# Shaping a minibinder against a MobB domain-containing protein

A surface made of loop backbone, prolines, glycines and a scattering of charged and hydrophobic side chains poses a mixed chemical problem: a binder has to cover the nonpolar parts while compensating the polar groups it takes away from water. The site here, on a molybdopterin-guanine dinucleotide biosynthesis protein B (MobB) domain-containing protein from Sutterellaceae, is such a surface. All structures and outcomes described below are computed predictions, and none comes from an experiment.

Target sequence: MFLFGITGYSGSGKTTLNEKVVECLRALGYSVSCVKDAHHQVDLDTPGKDTYRYRVSGAEQVILRTPDRWALMEETPEGRKPLSEILRAMKPVDFVLLEGFKDDGDFPRIEVSRGPHKEAPLWTKRGDIVAVASDTPEGIPPGMSWLNLNEPRQVADFIVSLRDSWMKEKDNVKE

Starting minibinder, 76 residues: NEEEEEIEEELKEAAEEFVEEIFEEMKKNGEKSYSFRKALKLARAKAKALGYSEKSKVIFFRFFFAEYFRKEKENQ

In the starting model, binder helix 2 lies against the target loop from Asp106 to Pro108. Helix 3 runs past target Thr124 to Gly127 and Pro141 to Met144, and both helices meet target Trp166. Substitutions always refer to the binder, and residues numbered above 76 always belong to the target. Each variant is made from, and compared with, the best design so far.

## 1. E72V

Against the target, the E72V variant is predicted to perform better than the starting design. Position 72, on binder helix 3, rests against target Ser165 as either glutamate or valine. Valine may keep that contact without the cost of partly desolvating a carboxylate. E72V is carried forward.

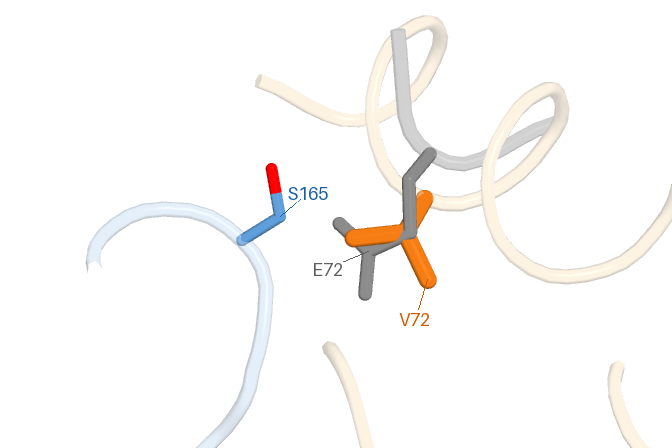
E72V beside target Ser165, with the old side chain in gray, the new one in orange and the target in blue. Here and below, any dashes link polar atoms that lie close in one sampled model; the text counts only contacts that most of the models share.

## 2. S35W

Modelled engagement of the target wanes sharply with S35W. Binder Ser35, in the loop before helix 2, touches and hydrogen-bonds to target Glu169, whereas the variant cannot be placed reliably on the target. Loss of the hydroxyl, the bulk of the indole or both could be responsible. Ser35 stays.

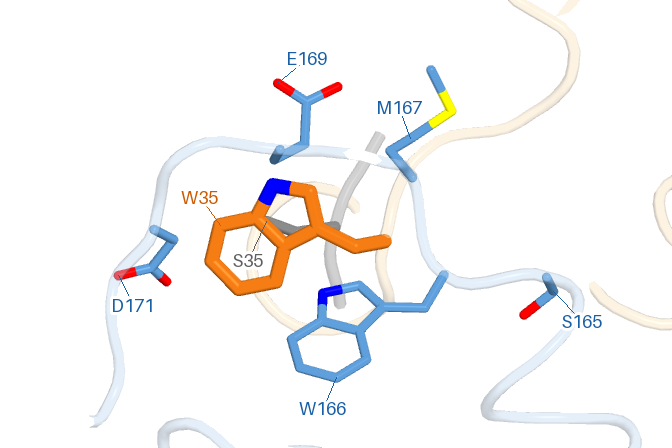
S35W with target Ser165, Trp166, Met167, Glu169 and Asp171.

## 3. F36Y+R62W

Introduced into this binder, F36Y+R62W is a major setback for predicted binding. Binder Phe36, on helix 2, nestles among target Asp106, Phe107, Pro108, Asp128 and Trp166. Binder Arg62, on helix 3, lies along Pro141, Gly143 and Met144 and hydrogen-bonds to the Pro142 backbone. With both replaced, no dependable binding arrangement emerges, and their separate effects are unknown. Neither substitution is kept.

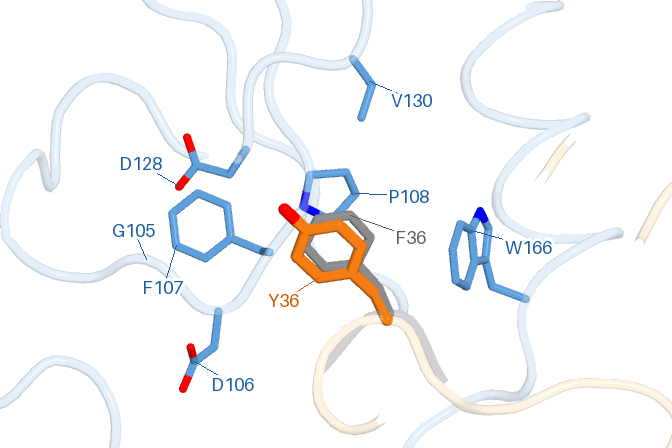
F36Y, with the variant laid onto the earlier design's pose, near target Asp106, Phe107, Pro108 and Trp166.

## 4. S33T+F64Y

The S33T+F64Y variant is predicted to outperform the best design so far. In the binder loop, Ser33 only grazes the target, but Thr33 hydrogen-bonds to the backbone of target Ser165 and sits against Ser165 and Trp166. Binder Phe69 also picks up contact with Trp166. Position 64, on helix 3, has no lasting target contact in either form. The contacts point to threonine, whose branching may steady the loop, though it is not tested alone. Both substitutions are carried forward.

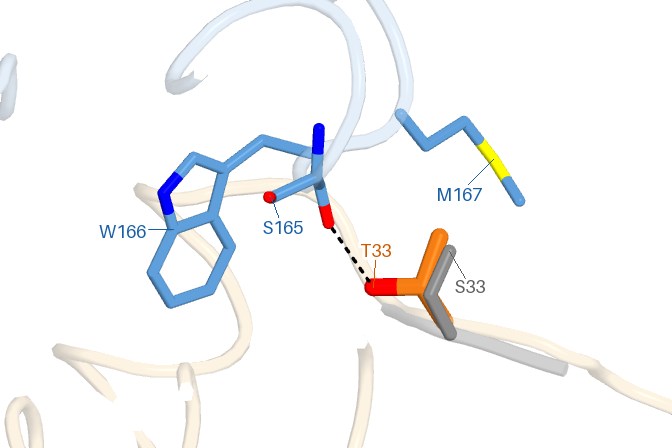
S33T with target Ser165, Trp166 and Met167.

## 5. F36Q+F65M

Computed engagement falls steeply with F36Q+F65M. The binder gives up the Phe36 ring, set between the target's Asp106 loop and Trp166, and the Phe65 ring, which reaches Trp166 from helix 3. The variant has no trustworthy placement. Polar glutamine is plausibly a poor match for the ring-shaped side chains around position 36, but methionine may contribute too. The pair is dropped.

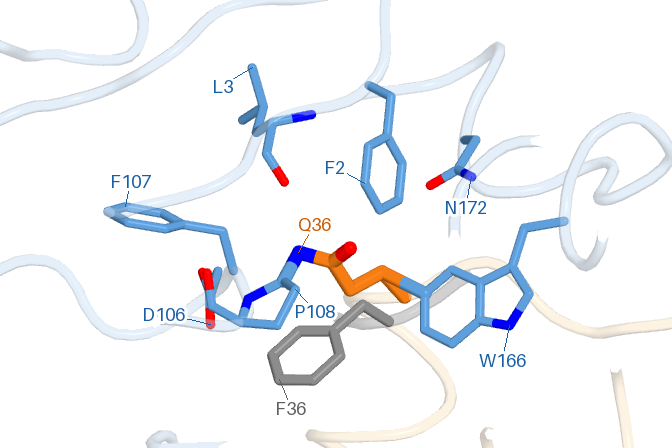
F36Q with target residues including Asp106, Phe107, Pro108 and Trp166.

## 6. Y34N

Y34N is a large setback for predicted binding. Binder Tyr34, in the loop, only brushes target Trp166 and Met167, and Asn34 is similarly peripheral, near Trp166 and Glu169. Binder Arg37 even gains contact with target Glu175, including a hydrogen bond to its backbone. The contacts do not explain the loss; tyrosine may support the shape of the binder's own loop. Tyr34 stays.

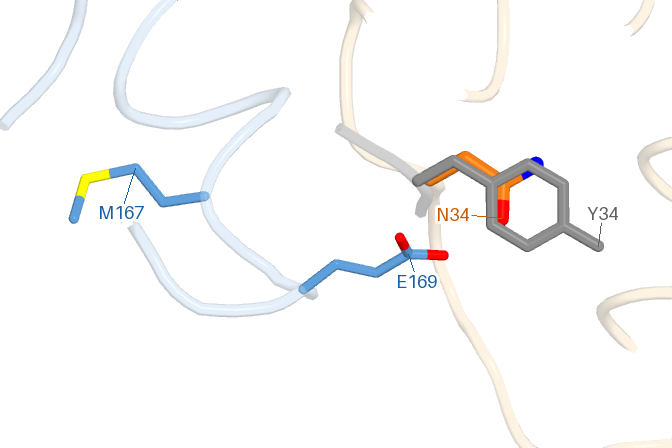
Y34N with target Met167 and Glu169.

## 7. F65H+F69L

Against the target, the F65H+F69L variant is expected to perform better than the best design so far. On binder helix 3, Phe65 leans on target Trp166, while His65 instead meets Val130 and hydrogen-bonds to the Gly127 backbone. Leu69 keeps the contacts of Phe69 with Leu162 and Trp166 but lets go of Ser165. Histidine may suit this spot by combining a flat ring with a partner for exposed backbone, although the credit cannot be divided. Both substitutions are carried forward.

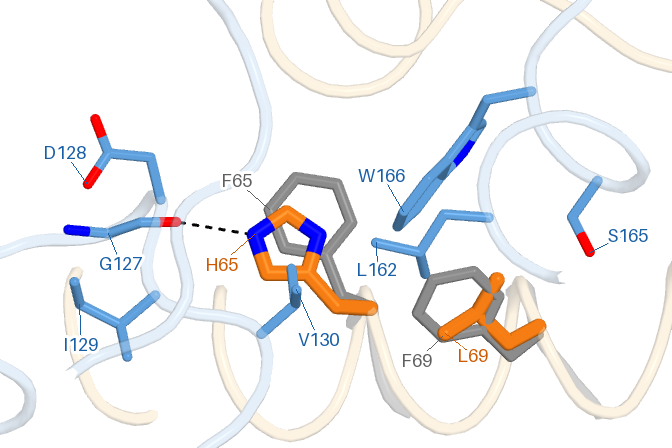
F65H+F69L with target residues including Gly127, Val130, Leu162 and Trp166.

## 8. F36Y+L69I

Predicted engagement wanes with F36Y+L69I. Binder Tyr36 keeps most of the phenylalanine's neighbours but loses target Asp128. Ile69 touches Leu162 and Trp166 as leucine does, and binder His65 gains contact with Trp166. The added hydroxyl may be awkward to bury, or the beta-branched isoleucine may fit helix 3 less well. Neither is kept.

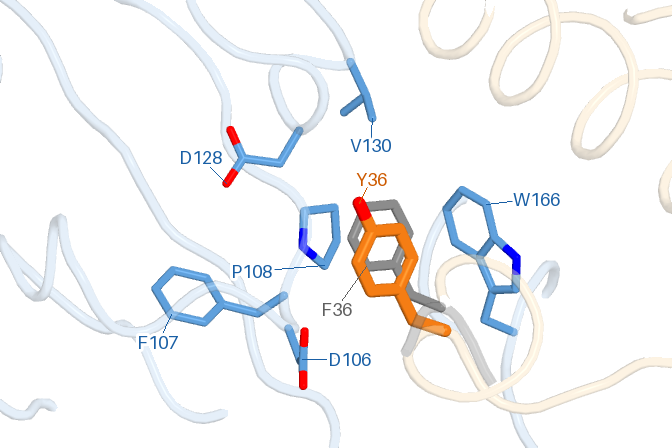
F36Y with target Asp106, Phe107, Pro108, Asp128, Val130 and Trp166.

## 9. R44K

Introduced into this binder, R44K is a roughly neutral change for predicted binding. Arg44, on binder helix 2, forms a salt bridge with target Asp106, while Lys44 makes no persistent target contact. The bridge therefore seems to add little, as often happens when water competes for an ion pair. With no gain from lysine, Arg44 stays.

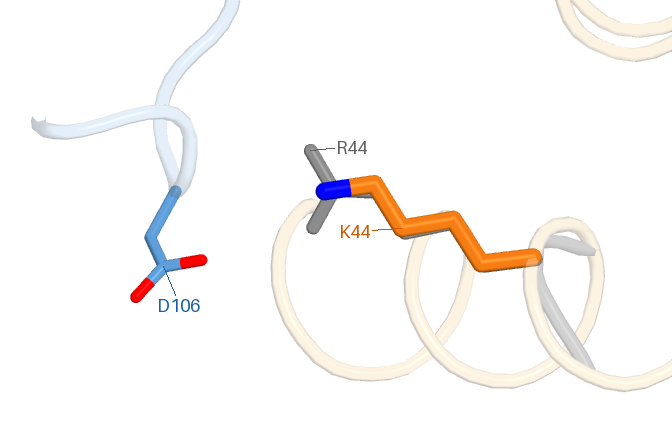
R44K with target Asp106.

## 10. N29E+F61L

The N29E+F61L variant performs better in the model than the best design so far. Position 29, on binder helix 1, makes no stable target contact before or after. On helix 3, Leu61 covers target Gly127 just as Phe61 does, suggesting that an aromatic ring is unnecessary there. The binder's terminal Gln76 gains a hydrogen bond to the backbone of target Asp164, but the contacts do not show which substitution helps. Both are carried forward.

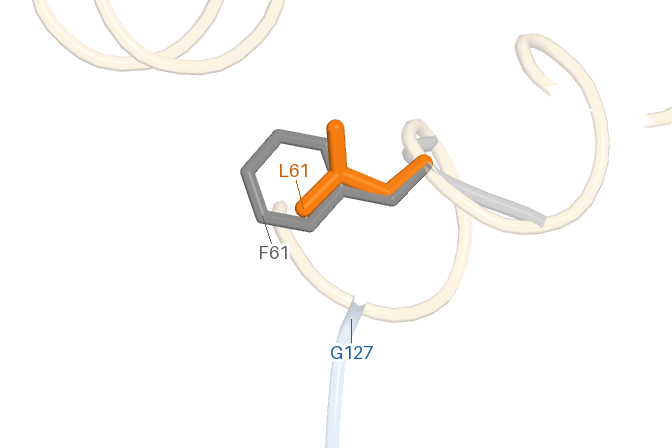
F61L with target Gly127.

## 11. R44V+F63V

Modelled engagement drops sharply with R44V+F63V. Neither valine holds a target contact, so the binder loses both the Arg44 bridge to target Asp106 and the fit of Phe63, on helix 3, against Pro142 and Gly143. Binder Leu40 leaves Asp106, and binder Arg62 trades its Pro142 hydrogen bond and Gly143 contact for a contact with Trp123. Since R44K loses the bridge harmlessly, disruption around Pro142 is the likelier cause, though valine at 44 may have its own cost. The pair is dropped.

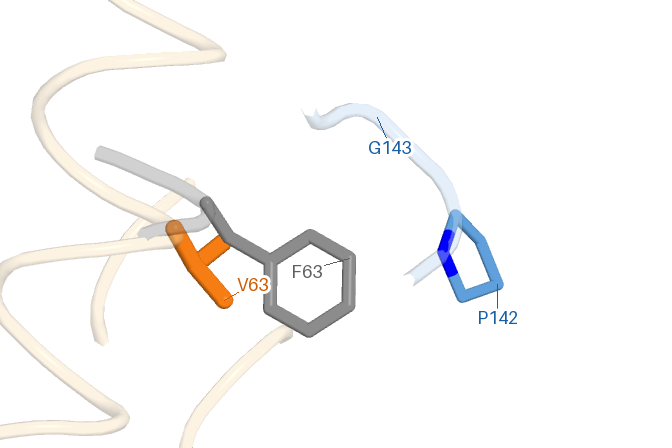
F63V with target Pro142 and Gly143.

## 12. Y34F+R62K

Y34F+R62K sets predicted binding far back. Binder Phe34, like tyrosine, only skims the target. Lys62 preserves the hydrogen bond to the target Pro142 backbone and the contacts with Gly143 and Met144 but loses Pro141, and binder Val58 loses Lys125. Arginine's broad guanidinium group may cover this loop better, or the missing tyrosine hydroxyl may matter. Neither substitution is kept.

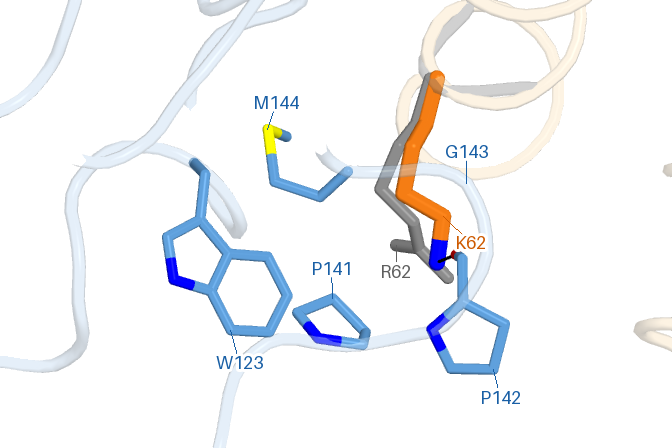
R62K with target Trp123 and Pro141 to Met144.

## 13. Y34F+K73S

Against the target, the Y34F+K73S variant is predicted to perform far worse than the best design so far. Binder position 34 remains at the fringe of target Ser165, Trp166 and Met167. On helix 3, Ser73 gives up only the glancing contacts of Lys73 with Ser161 and Ser165. Such small changes do not account for the result. Y34F is shared with the previous variant, which casts suspicion on removing the hydroxyl without proving it responsible. The pair is dropped.

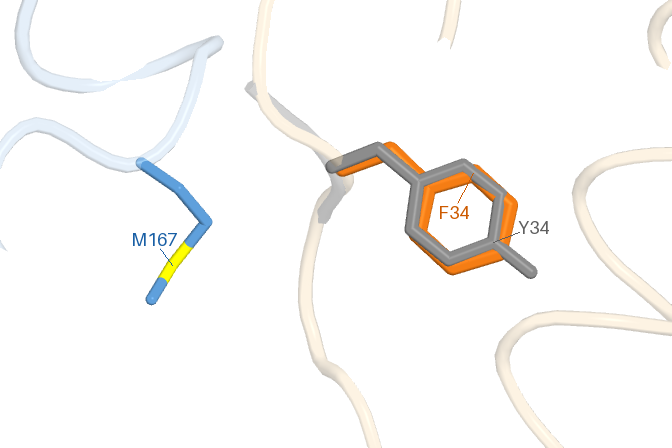
Y34F with target Met167.

## 14. A66I

Computed engagement weakens with A66I. Binder Ala66, on helix 3, sits against target Gly143, and isoleucine extends the contact to Met144. However, binder Phe63 loses Pro142, while Arg62 again meets Trp123 and gives up its Pro142 hydrogen bond and Gly143 contact. The larger side chain appears to wedge its neighbours away from the target loop. Ala66 stays.

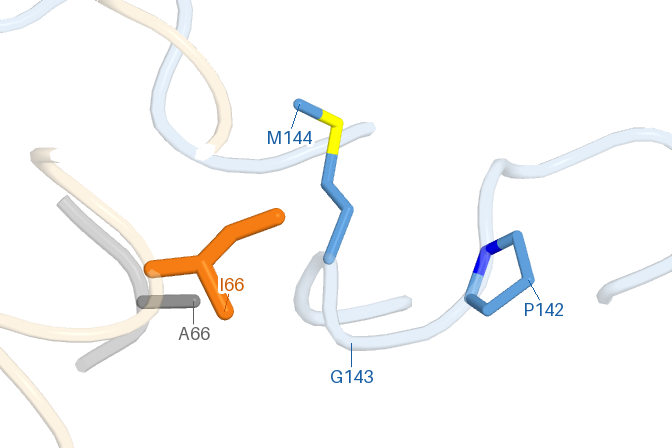
A66I with target Pro142, Gly143 and Met144.

## 15. E31L+A39V

Introduced into this binder, E31L+A39V is a severe setback for predicted binding. Binder Glu31, in the loop, forms a salt bridge with target Lys168, whereas Leu31 merely grazes Met167. Position 39, on helix 2, has only marginal contact with Trp166 either way. Binder Thr33 and Tyr34 gain interactions with Met167, the latter a hydrogen bond between backbones, hinting at a shifted loop. The lost charge pair or valine's extra bulk could each be at fault. Neither substitution is kept.

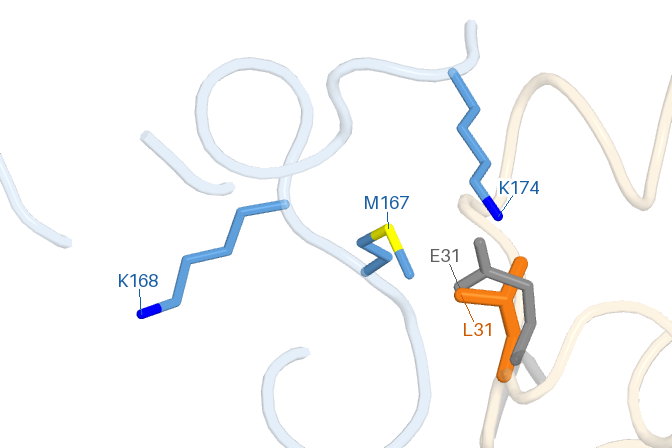
E31L with target Met167, Lys168 and Lys174.

## 16. F36W

The F36W variant is expected to perform worse than the best design so far. Binder Trp36 retains all of the phenylalanine's partners and adds target Val130, but nearby binder Leu40 loses Asp106. The larger ring may prop helix 2 away from the target, so that a longer reach gives a poorer fit. Phe36 stays.

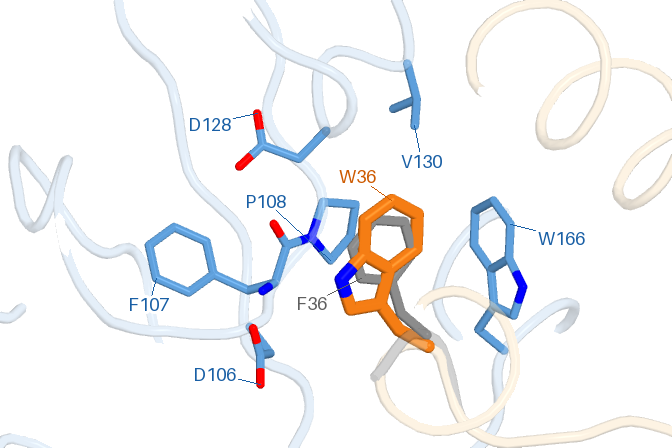
F36W with target Asp106, Phe107, Pro108, Asp128, Val130 and Trp166.

## 17. V58Y

Predicted engagement wanes with V58Y. Binder Val58, on helix 3, rests on target Thr124, Lys125 and Arg126. Tyrosine keeps these, adds Gly127 and hydrogen-bonds to the Lys125 backbone, while binder Thr33 and Phe36 gain Trp166 and Val130, respectively. These added contacts leave the decline unexplained. Val58 stays.

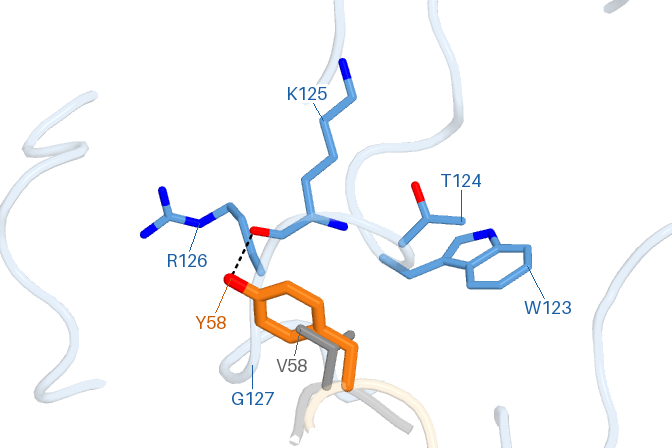
V58Y with target Trp123 to Gly127.

## 18. R62N+Y68N

R62N+Y68N is a large setback for modelled binding. On binder helix 3, Arg62 spans the target's Pro141 to Met144 loop and Tyr68 lies against target Trp166. With asparagine at both positions, the binder has no convincing position on the target. The short amides probably lack the reach and surface of the residues they replace, though their effects are not separated. The pair is dropped.

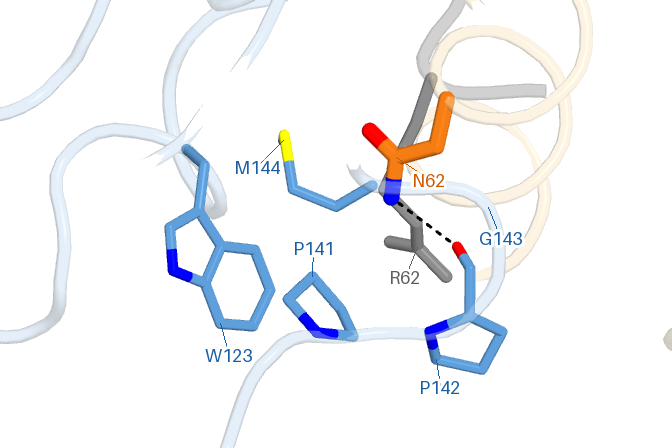
R62N with target Trp123 and Pro141 to Met144.

## The final design

The best design overall is variant 10, which carries N29E+S33T+F61L+F64Y+F65H+F69L+E72V. It is predicted to bind far better than the starting design, and its interface is modelled with confidence.

Final sequence: NEEEEEIEEELKEAAEEFVEEIFEEMKKEGEKTYSFRKALKLARAKAKALGYSEKSKVIFLRFYHAEYLRKVKENQ

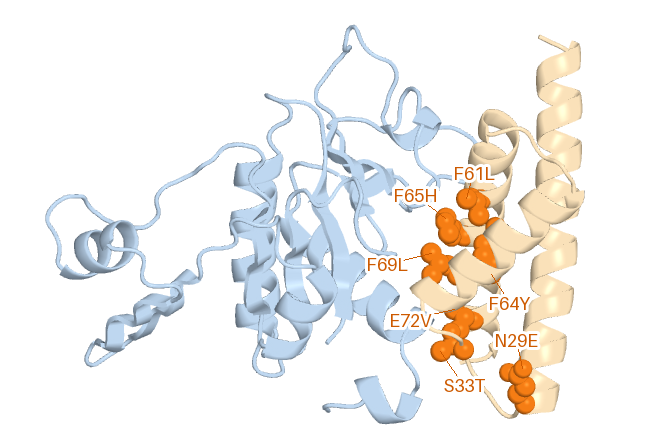
The final complex, with the target in pale blue, the binder in pale orange and side chains that differ from the start as orange spheres.

## What this target wants from a binder

The predictions favor phenylalanine at binder position 36, between the target's Asp106 loop and Trp166. Tryptophan does worse there, as do all the paired variants containing tyrosine or glutamine. Along target Pro141 to Met144, they favor the combination of a long Arg62 that hydrogen-bonds to backbone, an aromatic Phe63 and a small Ala66.

From target Thr124 to Val130, the favored binder offers modest aliphatic side chains, Val58 and Leu61, and the hydrogen-bonding ring of His65. Around target Leu162 to Trp166, it presents Tyr68, Leu69 and Val72 for packing and Thr33 for a hydrogen bond to backbone. Several of these preferences rest on paired substitutions. Binder Glu31, opposite target Lys168, is worth retaining, whereas the Arg44 salt bridge appears dispensable.

The predictions argue against extra bulk at binder positions 35, 36, 58 and 66, even where it adds contacts, and against replacing Tyr34, however little of the target it touches.